Nanobody substitutions against a Phytophthora infestans RXLR effector

The target is an RXLR effector family protein from Phytophthora infestans, possibly a single domain of it: MLAWESYLSVFNKAHRGKETTLIETLTNQFTTLGTVKLLQEGRKSAPTKKIAEELQLAQFARWYYVGKSEEDLVAMLKLPKHSWREYPNAAVIHAYNKFYNAAE

The starting nanobody, numbered sequentially rather than by an antibody scheme, is: QVQLVETGGGLVQPGGSLKLSCAASGSSIGNFIMGWYRQAPGKQRELVATMNSLGITHSEDSVKGRFTISRDNAKNTVYLQMNSLKPEDTAVYYCNARPPRYRRKSYWGQGTQVTVSS

Predicted starting complex, target first:
Amino acid sequence: MLAWESYLSVFNKAHRGKETTLIETLTNQFTTLGTVKLLQEGRKSAPTKKIAEELQLAQFARWYYVGKSEEDLVAMLKLPKHSWREYPNAAVIHAYNKFYNAAE
Amino acid sequence: QVQLVETGGGLVQPGGSLKLSCAASGSSIGNFIMGWYRQAPGKQRELVATMNSLGITHSEDSVKGRFTISRDNAKNTVYLQMNSLKPEDTAVYYCNARPPRYRRKSYWGQGTQVTVSS
């Protein structure tokens, strides 16, 4: 918990104003799924919440740009196709859907 | 409205290559987000690669550097070049077309089997 909080804080200072580059770097280092988990954990902690939310928006923008669908995210999280909405782990999908609707 | 037909699957040795084709009819695919997906036995269908309407490509982590999506708009066809194939790439491969403004609505092909035998 503290180690990843320190990593995000240092990462943010080094890359402020470069969130698109930051999300690409995190994805290369942690994979797409690892980055989703890192950012969800970062949103739970006051010192990292703001940068985690900003990076998550950059991640959503990248997904939208490359064409990821809701179904793609359901599969990535290994959630059931017809009942995924009921799972706590689906919070990132709900957030992406909100982003997607606003981007229309 | 859009019909998609995949071809080019088959049996290959590990380390081999295949090129899949997805021929589209019914509408031009130039404005669609095109995707390749795969489904191994007992698993959910998963994204492999996408191309948006601007030609920007993305490959998933498991195939990055090995698989390349491409498109020929004149032939209304999308391709997947698969290199350095591994047994874990064994799956039915599906082509997908989605209008960009719809986060859920898609057109699917029937699939083509790729088997990588060690």

Every structure and binding outcome described here is a computational prediction, not a measurement.

1. Q: What follows from changing the nanobody's isoleucine 56 to valine in CDR2, and arginine 98 to lysine and arginine 103 to leucine in CDR3? On the target, Ile56 rests against Tyr65, Arg98 hydrogen-bonds to Tyr100 and the Gly67 backbone, and Arg103 bonds to Glu70, Asn97 and Asn101. A: The trio is predicted to diminish binding sharply. No reliable pose emerges, and no single substitution can be blamed. The starting design remains the baseline.

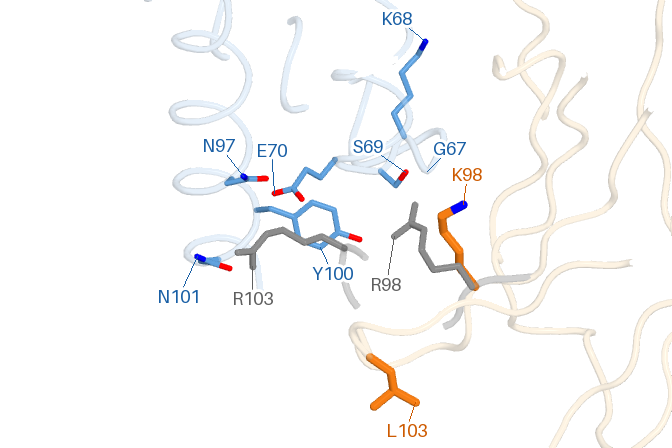
Arginine 103 to leucine and arginine 98 to lysine, overlaid on the earlier pose, with old side chains gray, new ones orange and target residues, including Gly67, Glu70 and Tyr100, blue. Only one of the repeated predictions is pictured each time, with dashes for its possible hydrogen bonds; the text counts only contacts that most of the models share.

2. Q: What if arginine 98 to lysine and arginine 103 to leucine come instead with histidine 58 to aspartate? His58, in CDR2, lies against target Val66 and Lys68. A: This set is predicted to boost binding and becomes the baseline. The pose shifts: Asp58 forms a salt bridge with target Lys68, Leu103 settles on target Tyr100, and Lys98 only grazes target Gly67. The nanobody's Asp61 gains target Thr32 and Leu33, while its Arg104 loses target Glu70. The CDR3 pair is evidently tolerable here, though credit cannot be divided.

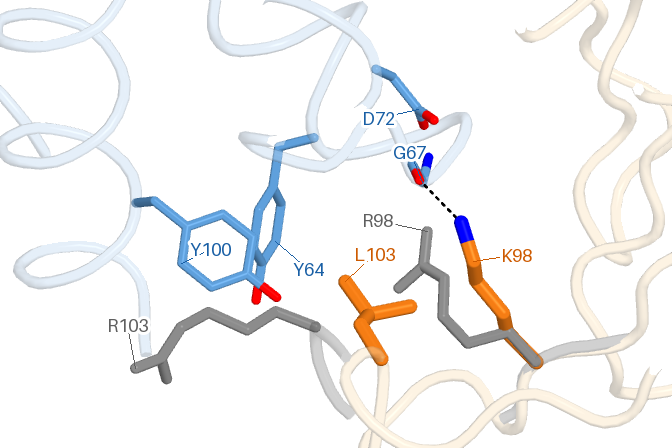
Arginine 103 to leucine and arginine 98 to lysine near target Tyr64, Gly67 and Tyr100, with the old binder overlaid on the new pose.

3. Q: How does CDR2 take asparagine 52 to histidine, isoleucine 56 to leucine and aspartate 58 to glycine? On the target, Asn52 bonds to the Tyr65 backbone, Ile56 now brushes Arg62 and Val66, and Asp58 meets Val66 and Lys68. A: Predicted binding is greatly diminished, and the baseline stays. The nanobody cannot be placed with confidence. Histidine may miss the backbone bond, and glycine has no side chain to offer.

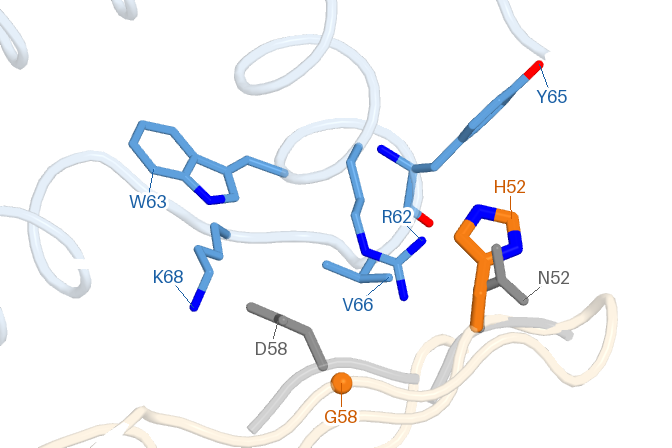
Asparagine 52 to histidine and aspartate 58 to glycine, overlaid on the earlier pose near target Tyr65, Val66 and Lys68.

4. Q: What about asparagine 52 to glutamine, threonine 57 to serine and serine 59 to lysine, all in CDR2? Asn52 holds the target's Tyr65 backbone, Thr57's backbone bonds to target Arg62, and Ser59 skims target Thr32. A: Together they are predicted to diminish binding severely and are dropped. The complex has no dependable arrangement. Glutamine's extra carbon may misplace the amide, although the other substitutions could also be responsible.

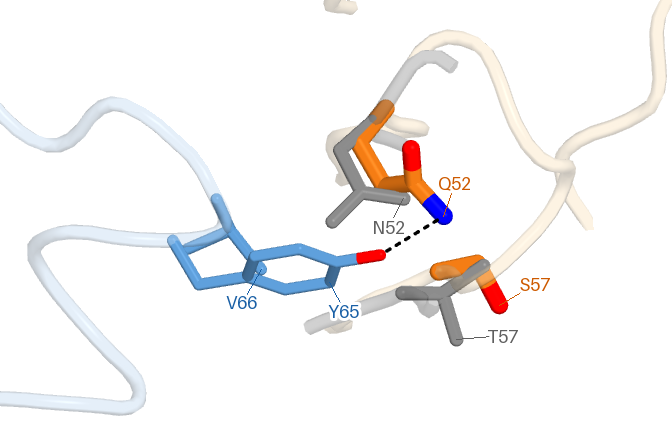
Asparagine 52 to glutamine and threonine 57 to serine, with target Tyr65 and Val66.

5. Q: Neither Ser53 nor Leu54 in CDR2 touches the target steadily, so what comes of serine 53 to proline and leucine 54 to aspartate? A: The prediction is a boost in binding, and the pair joins the baseline. Asp54 hydrogen-bonds to target Tyr65 and nestles against it. Asp58 adds a salt bridge to target Arg62, and Leu103 gains target Gly67 and a backbone bond to target Tyr100. Pro53 makes no lasting contact but may stiffen the loop, so either substitution could contribute.

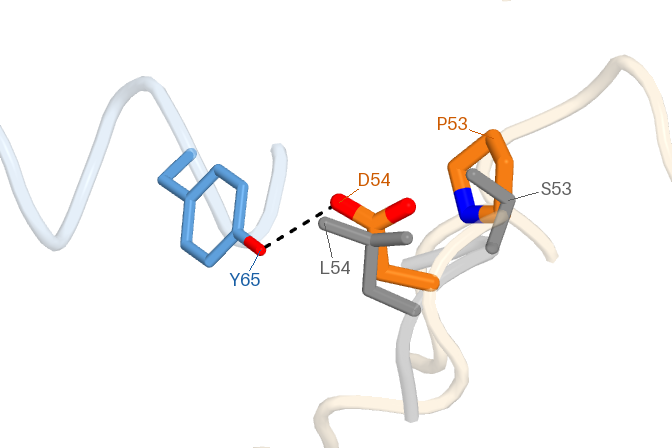
Leucine 54 to aspartate and serine 53 to proline, beside target Tyr65.

6. Q: What happens with aspartate 54 to alanine and, in CDR3, arginine 101 to serine? Asp54 bonds to target Tyr65, while Arg101 lightly touches target Tyr64, Tyr100 and Glu104. A: Binding is predicted to diminish, so neither is kept. Ala54 hardly reaches target Tyr65, Ser101 has no steady partner, and the nanobody's Arg104 loses a salt bridge to target Glu104. The missing hydrogen bond at 54 plausibly shares the cost.

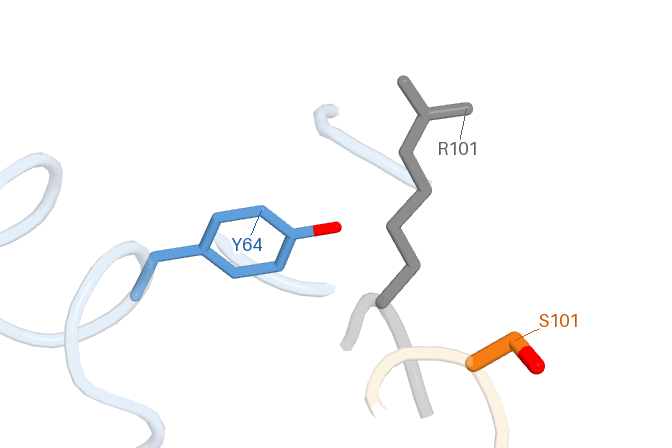
Arginine 101 to serine, near target Tyr64.

7. Q: Lys98 in CDR3 only grazes target Gly67, Ser69 and Asp72. What does lysine 98 to arginine do alone? A: It is predicted to diminish binding drastically, and lysine stays. No trustworthy pose is found, which those faint contacts do not explain. Arginine bonded to the target in the starting design, so perhaps its broader tip no longer fits the shifted pose.

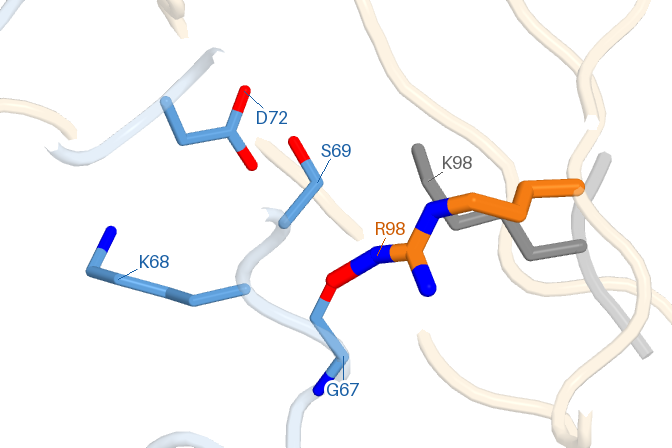
Lysine 98 to arginine, with target Gly67, Lys68, Ser69 and Asp72.

8. Q: How do threonine 50 to glutamine in CDR2, and leucine 103 to tyrosine and arginine 104 to threonine in CDR3, fare? On the target, Thr50 bonds to the Val66 backbone, Leu103 sits against Tyr64, Gly67 and Tyr100, and Arg104 engages Tyr100, Asn101 and Glu104. A: A steep decline in binding is predicted, leaving the baseline unchanged. The model cannot settle on a complex, possibly because three well-connected side chains change size at once.

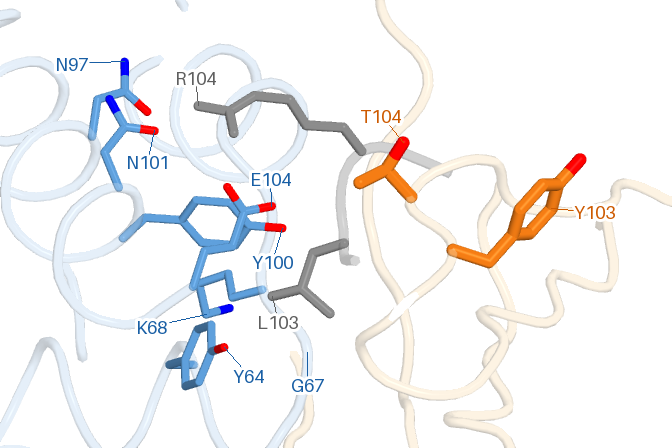
Leucine 103 to tyrosine and arginine 104 to threonine, overlaid on the earlier pose near target Tyr64, Tyr100 and Glu104.

9. Q: What results from aspartate 58 to isoleucine with arginine 101 to threonine? Asp58 pairs with target Arg62 and Lys68 and touches Val66; Arg101 skims target Tyr64, Tyr100 and Glu104. A: These are predicted to diminish binding greatly and are set aside. Ile58 contacts target Arg62, Trp63 and Val66, but Thr101 holds nothing. Thr57 loses its bond to target Arg62, and Leu103 loses target Gly67 and its bond to target Tyr100. A branched, nonpolar residue at 58 may unsettle the fit, though it is not tested alone.

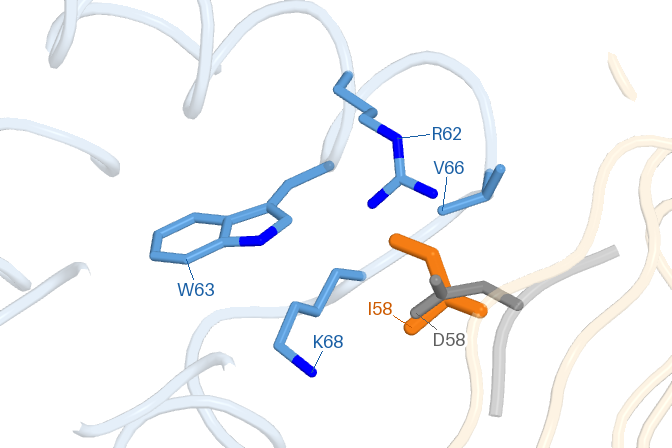
Aspartate 58 to isoleucine, among target Arg62, Trp63, Val66 and Lys68.

10. Q: The nanobody's Arg104 lies on target Tyr100, hydrogen-bonds to target Asn101 and forms a salt bridge with target Glu104. What is the effect of arginine 104 to glutamine? A: Predicted binding diminishes, and arginine is retained. Gln104 gives up all three partners and merely brushes target Ser69 and Glu70. Shorter and neutral, it probably cannot replace arginine's reach and charge.

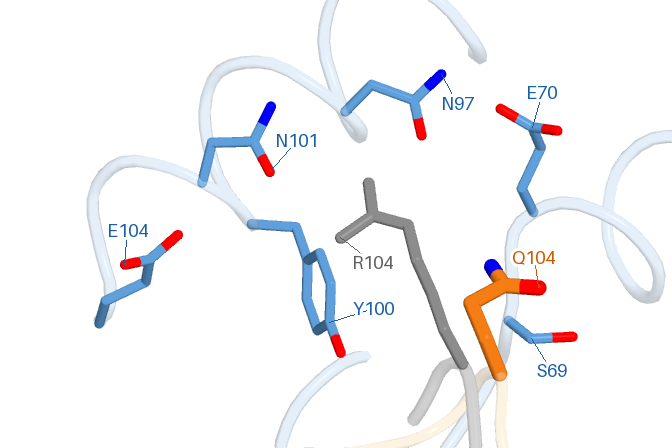
Arginine 104 to glutamine, with target Ser69, Glu70, Tyr100, Asn101 and Glu104.

11. Q: Where do asparagine 52 to isoleucine, aspartate 58 to isoleucine and leucine 103 to isoleucine lead? On the target, Asn52 holds the Tyr65 backbone, Asp58 meets Arg62, Val66 and Lys68, and Leu103 contacts Tyr64, Gly67 and Tyr100. A: The combination is predicted to diminish binding heavily and is discarded. No credible pose remains. Isoleucine's side chain cannot hydrogen-bond, which may matter at 52 and 58, but the effects are inseparable.

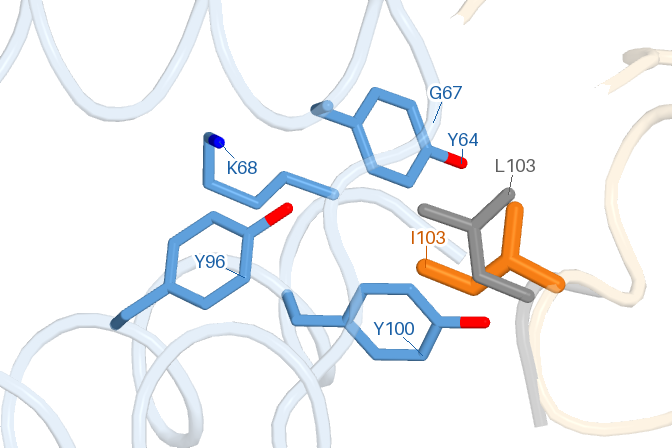
Leucine 103 to isoleucine, overlaid on the earlier pose near target Tyr64, Gly67 and Tyr100.

12. Q: With Asp58 touching target Val66 and bridging Arg62 and Lys68, what does aspartate 58 to tryptophan bring? A: It is predicted to diminish binding, so the baseline holds. Trp58 leans on target Val66 and Lys68, but the nanobody's Ile33, Thr57 and Asp61 lose contacts with target Val66, Arg62 and Thr31, respectively. The large ring probably pushes its neighbours away from the surface.

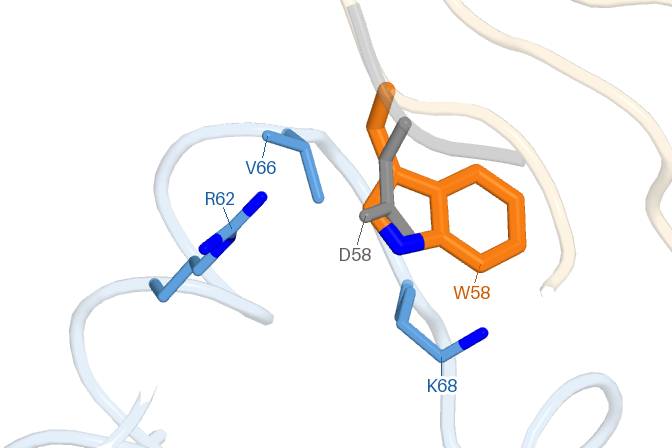
Aspartate 58 to tryptophan, beside target Arg62, Val66 and Lys68.

13. Q: And aspartate 58 to arginine, at the same site by target Arg62, Val66 and Lys68? A: Binding is expected to diminish sharply, and the substitution is rejected. The nanobody has no well-defined placement. A long, positive side chain is probably repelled by the two positive target residues.

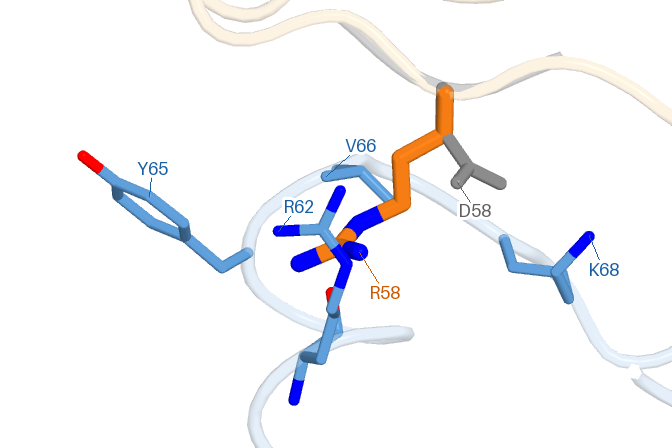
Aspartate 58 to arginine, overlaid on the earlier pose near target Arg62, Val66 and Lys68.

14. Q: Asp54 rests on target Tyr65 and hydrogen-bonds to it. How does aspartate 54 to arginine compare? A: The change is predicted to diminish binding and is not adopted. Arg54 scarcely meets the tyrosine, and Asp58 loses its salt bridge to target Arg62. Since leucine and alanine also made little contact here, a short hydrogen-bond acceptor seems to suit this spot.

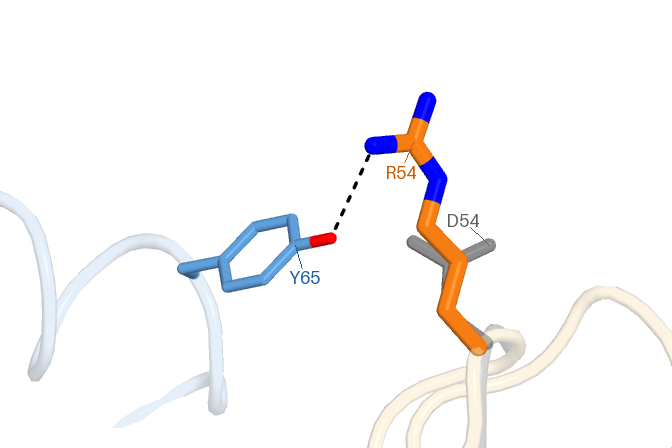
Aspartate 54 to arginine, next to target Tyr65.

15. Q: What does arginine 104 to phenylalanine do where the nanobody engages target Tyr100, Asn101 and Glu104? A: Modelled binding is greatly diminished, and Arg104 stays. Phe104 keeps only target Tyr100. Asp58 also loses target Arg62, while Leu103 loses target Gly67 and its bond to target Tyr100. Ring contact apparently cannot make up for arginine's hydrogen bond and charge.

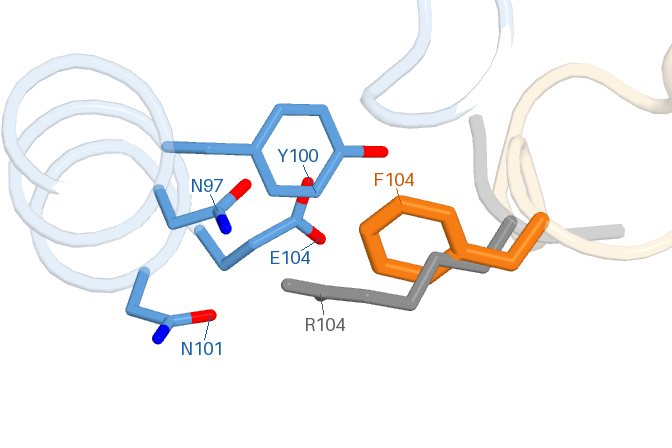
Arginine 104 to phenylalanine, with target Asn97, Tyr100, Asn101 and Glu104.

16. Q: What of isoleucine 33 to threonine in CDR1, aspartate 58 to glutamate, and tyrosine 102 to asparagine in CDR3? On the target, Ile33 covers Val66 and Gly67, Asp58 bridges Arg62 and Lys68, and Tyr102 brushes Tyr100 and Glu104. A: The three are predicted to diminish binding substantially, and none carries forward. Glu58 keeps both salt bridges, but Thr33 has only a faint hold and Asn102 no steady one. Lost nonpolar contact at 33 is a plausible cause, though not an isolated one.

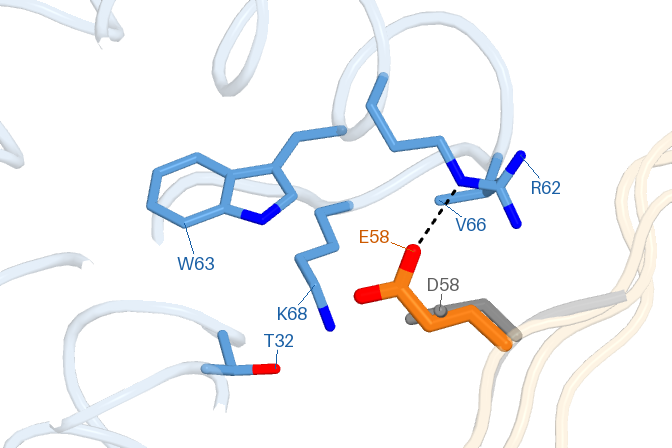
Aspartate 58 to glutamate, among target Arg62, Trp63, Val66 and Lys68.

17. Q: What happens on returning aspartate 58 to histidine, given that Asp58 touches target Val66 and pairs with Arg62 and Lys68? A: This is predicted to boost binding, making it the new baseline. His58 contacts target Val66 and forms neither salt bridge, so the contacts do not explain the gain. Perhaps a compact, largely neutral ring fits without tryptophan's bulk or arginine's repulsion, while exposed salt bridges add little in water.

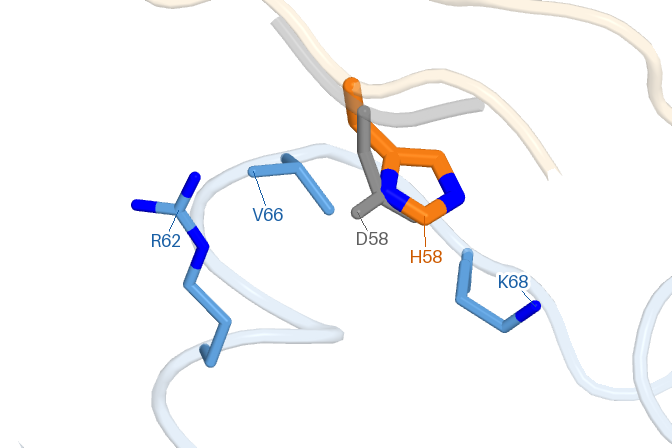
Aspartate 58 to histidine, beside target Arg62, Val66 and Lys68.

18. Q: Tyr102 in CDR3 only skims target Tyr100 and Glu104. What follows from tyrosine 102 to glycine? A: Diminished binding is predicted, and tyrosine remains. Gly102 does gain a backbone hydrogen bond to target Glu104, but glycine's flexibility may loosen the loop carrying Leu103 and Arg104.

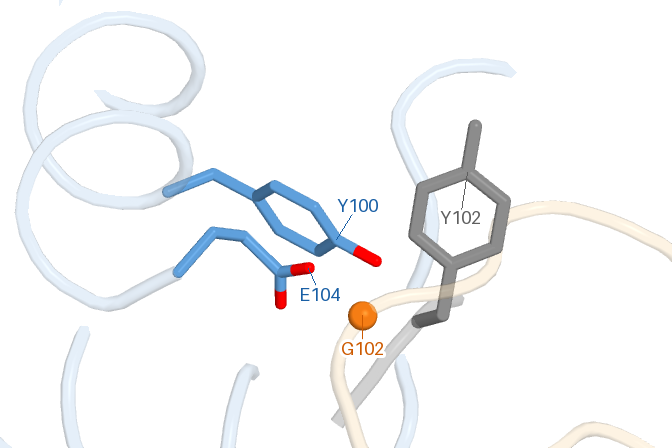
Tyrosine 102 to glycine, near target Tyr100 and Glu104.

19. Q: How do isoleucine 56 to leucine, arginine 101 to tyrosine and tyrosine 102 to arginine fare? Ile56 lies against target Tyr65, Arg101 and Tyr102 graze target Tyr100 and Glu104, and Arg101 also brushes target Tyr64. A: The set is predicted to diminish binding, and the baseline stands. Leu56 keeps target Tyr65, Tyr101 gains contact and a backbone bond with target Tyr64, and Arg102 just reaches target Tyr100. Framework Leu47 loses target Asp72, which may offset the gains, but the cause is unclear.

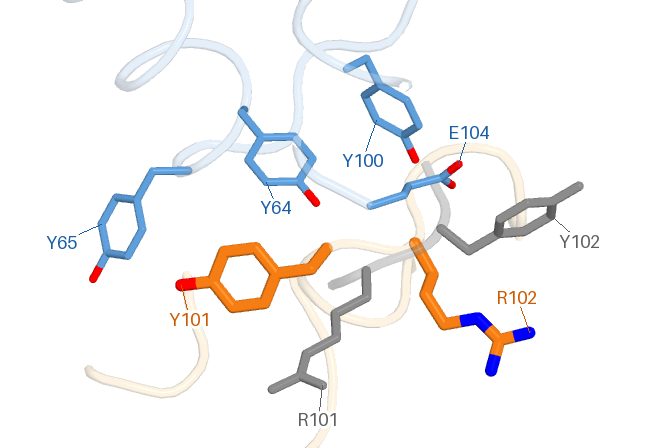
Arginine 101 to tyrosine and tyrosine 102 to arginine, with target Tyr64, Tyr65, Tyr100 and Glu104.

Design 17 is the best overall, with a confidently modelled interface and far stronger predicted binding than the start. It carries serine 53 to proline, leucine 54 to aspartate, arginine 98 to lysine and arginine 103 to leucine.

Its sequence is: QVQLVETGGGLVQPGGSLKLSCAASGSSIGNFIMGWYRQAPGKQRELVATMNPDGITHSEDSVKGRFTISRDNAKNTVYLQMNSLKPEDTAVYYCNAKPPRYLRKSYWGQGTQVTVSS

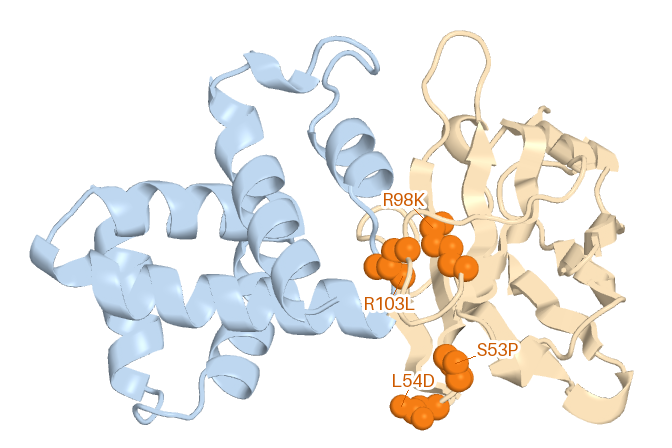
The final complex, with the target pale blue, the nanobody pale orange and side chains that differ from the start as orange spheres.

The predictions favor a binder that grips the target from Tyr64 to Lys68. Short polar side chains, the nanobody's Thr50 and Asn52, bond to the backbone there, Asp54 and Ile56 meet target Tyr65, and nonpolar Ile33 and compact His58 cover target Val66. Around target Tyr100, they favor leucine at nanobody position 103 and a long, positive arginine at 104 that reaches target Asn101 and Glu104. The framework also takes part: Tyr37 and Leu47 meet target Asp72, Gln44 meets target Ala75 and Leu79, Glu60 pairs with target Lys68, and Asp61 bonds to target Thr32. Support for Ile33, Thr50, Asn52, Ile56 and Leu103 comes only from contacts and combined substitutions, and the framework is never varied.

On the binder, the predictions argue against tryptophan or arginine at 58, arginine at 54, glycine at 102, neutral replacements at 104 and, in this pose, arginine at 98. An added salt bridge or hydrogen bond does not by itself improve predicted binding.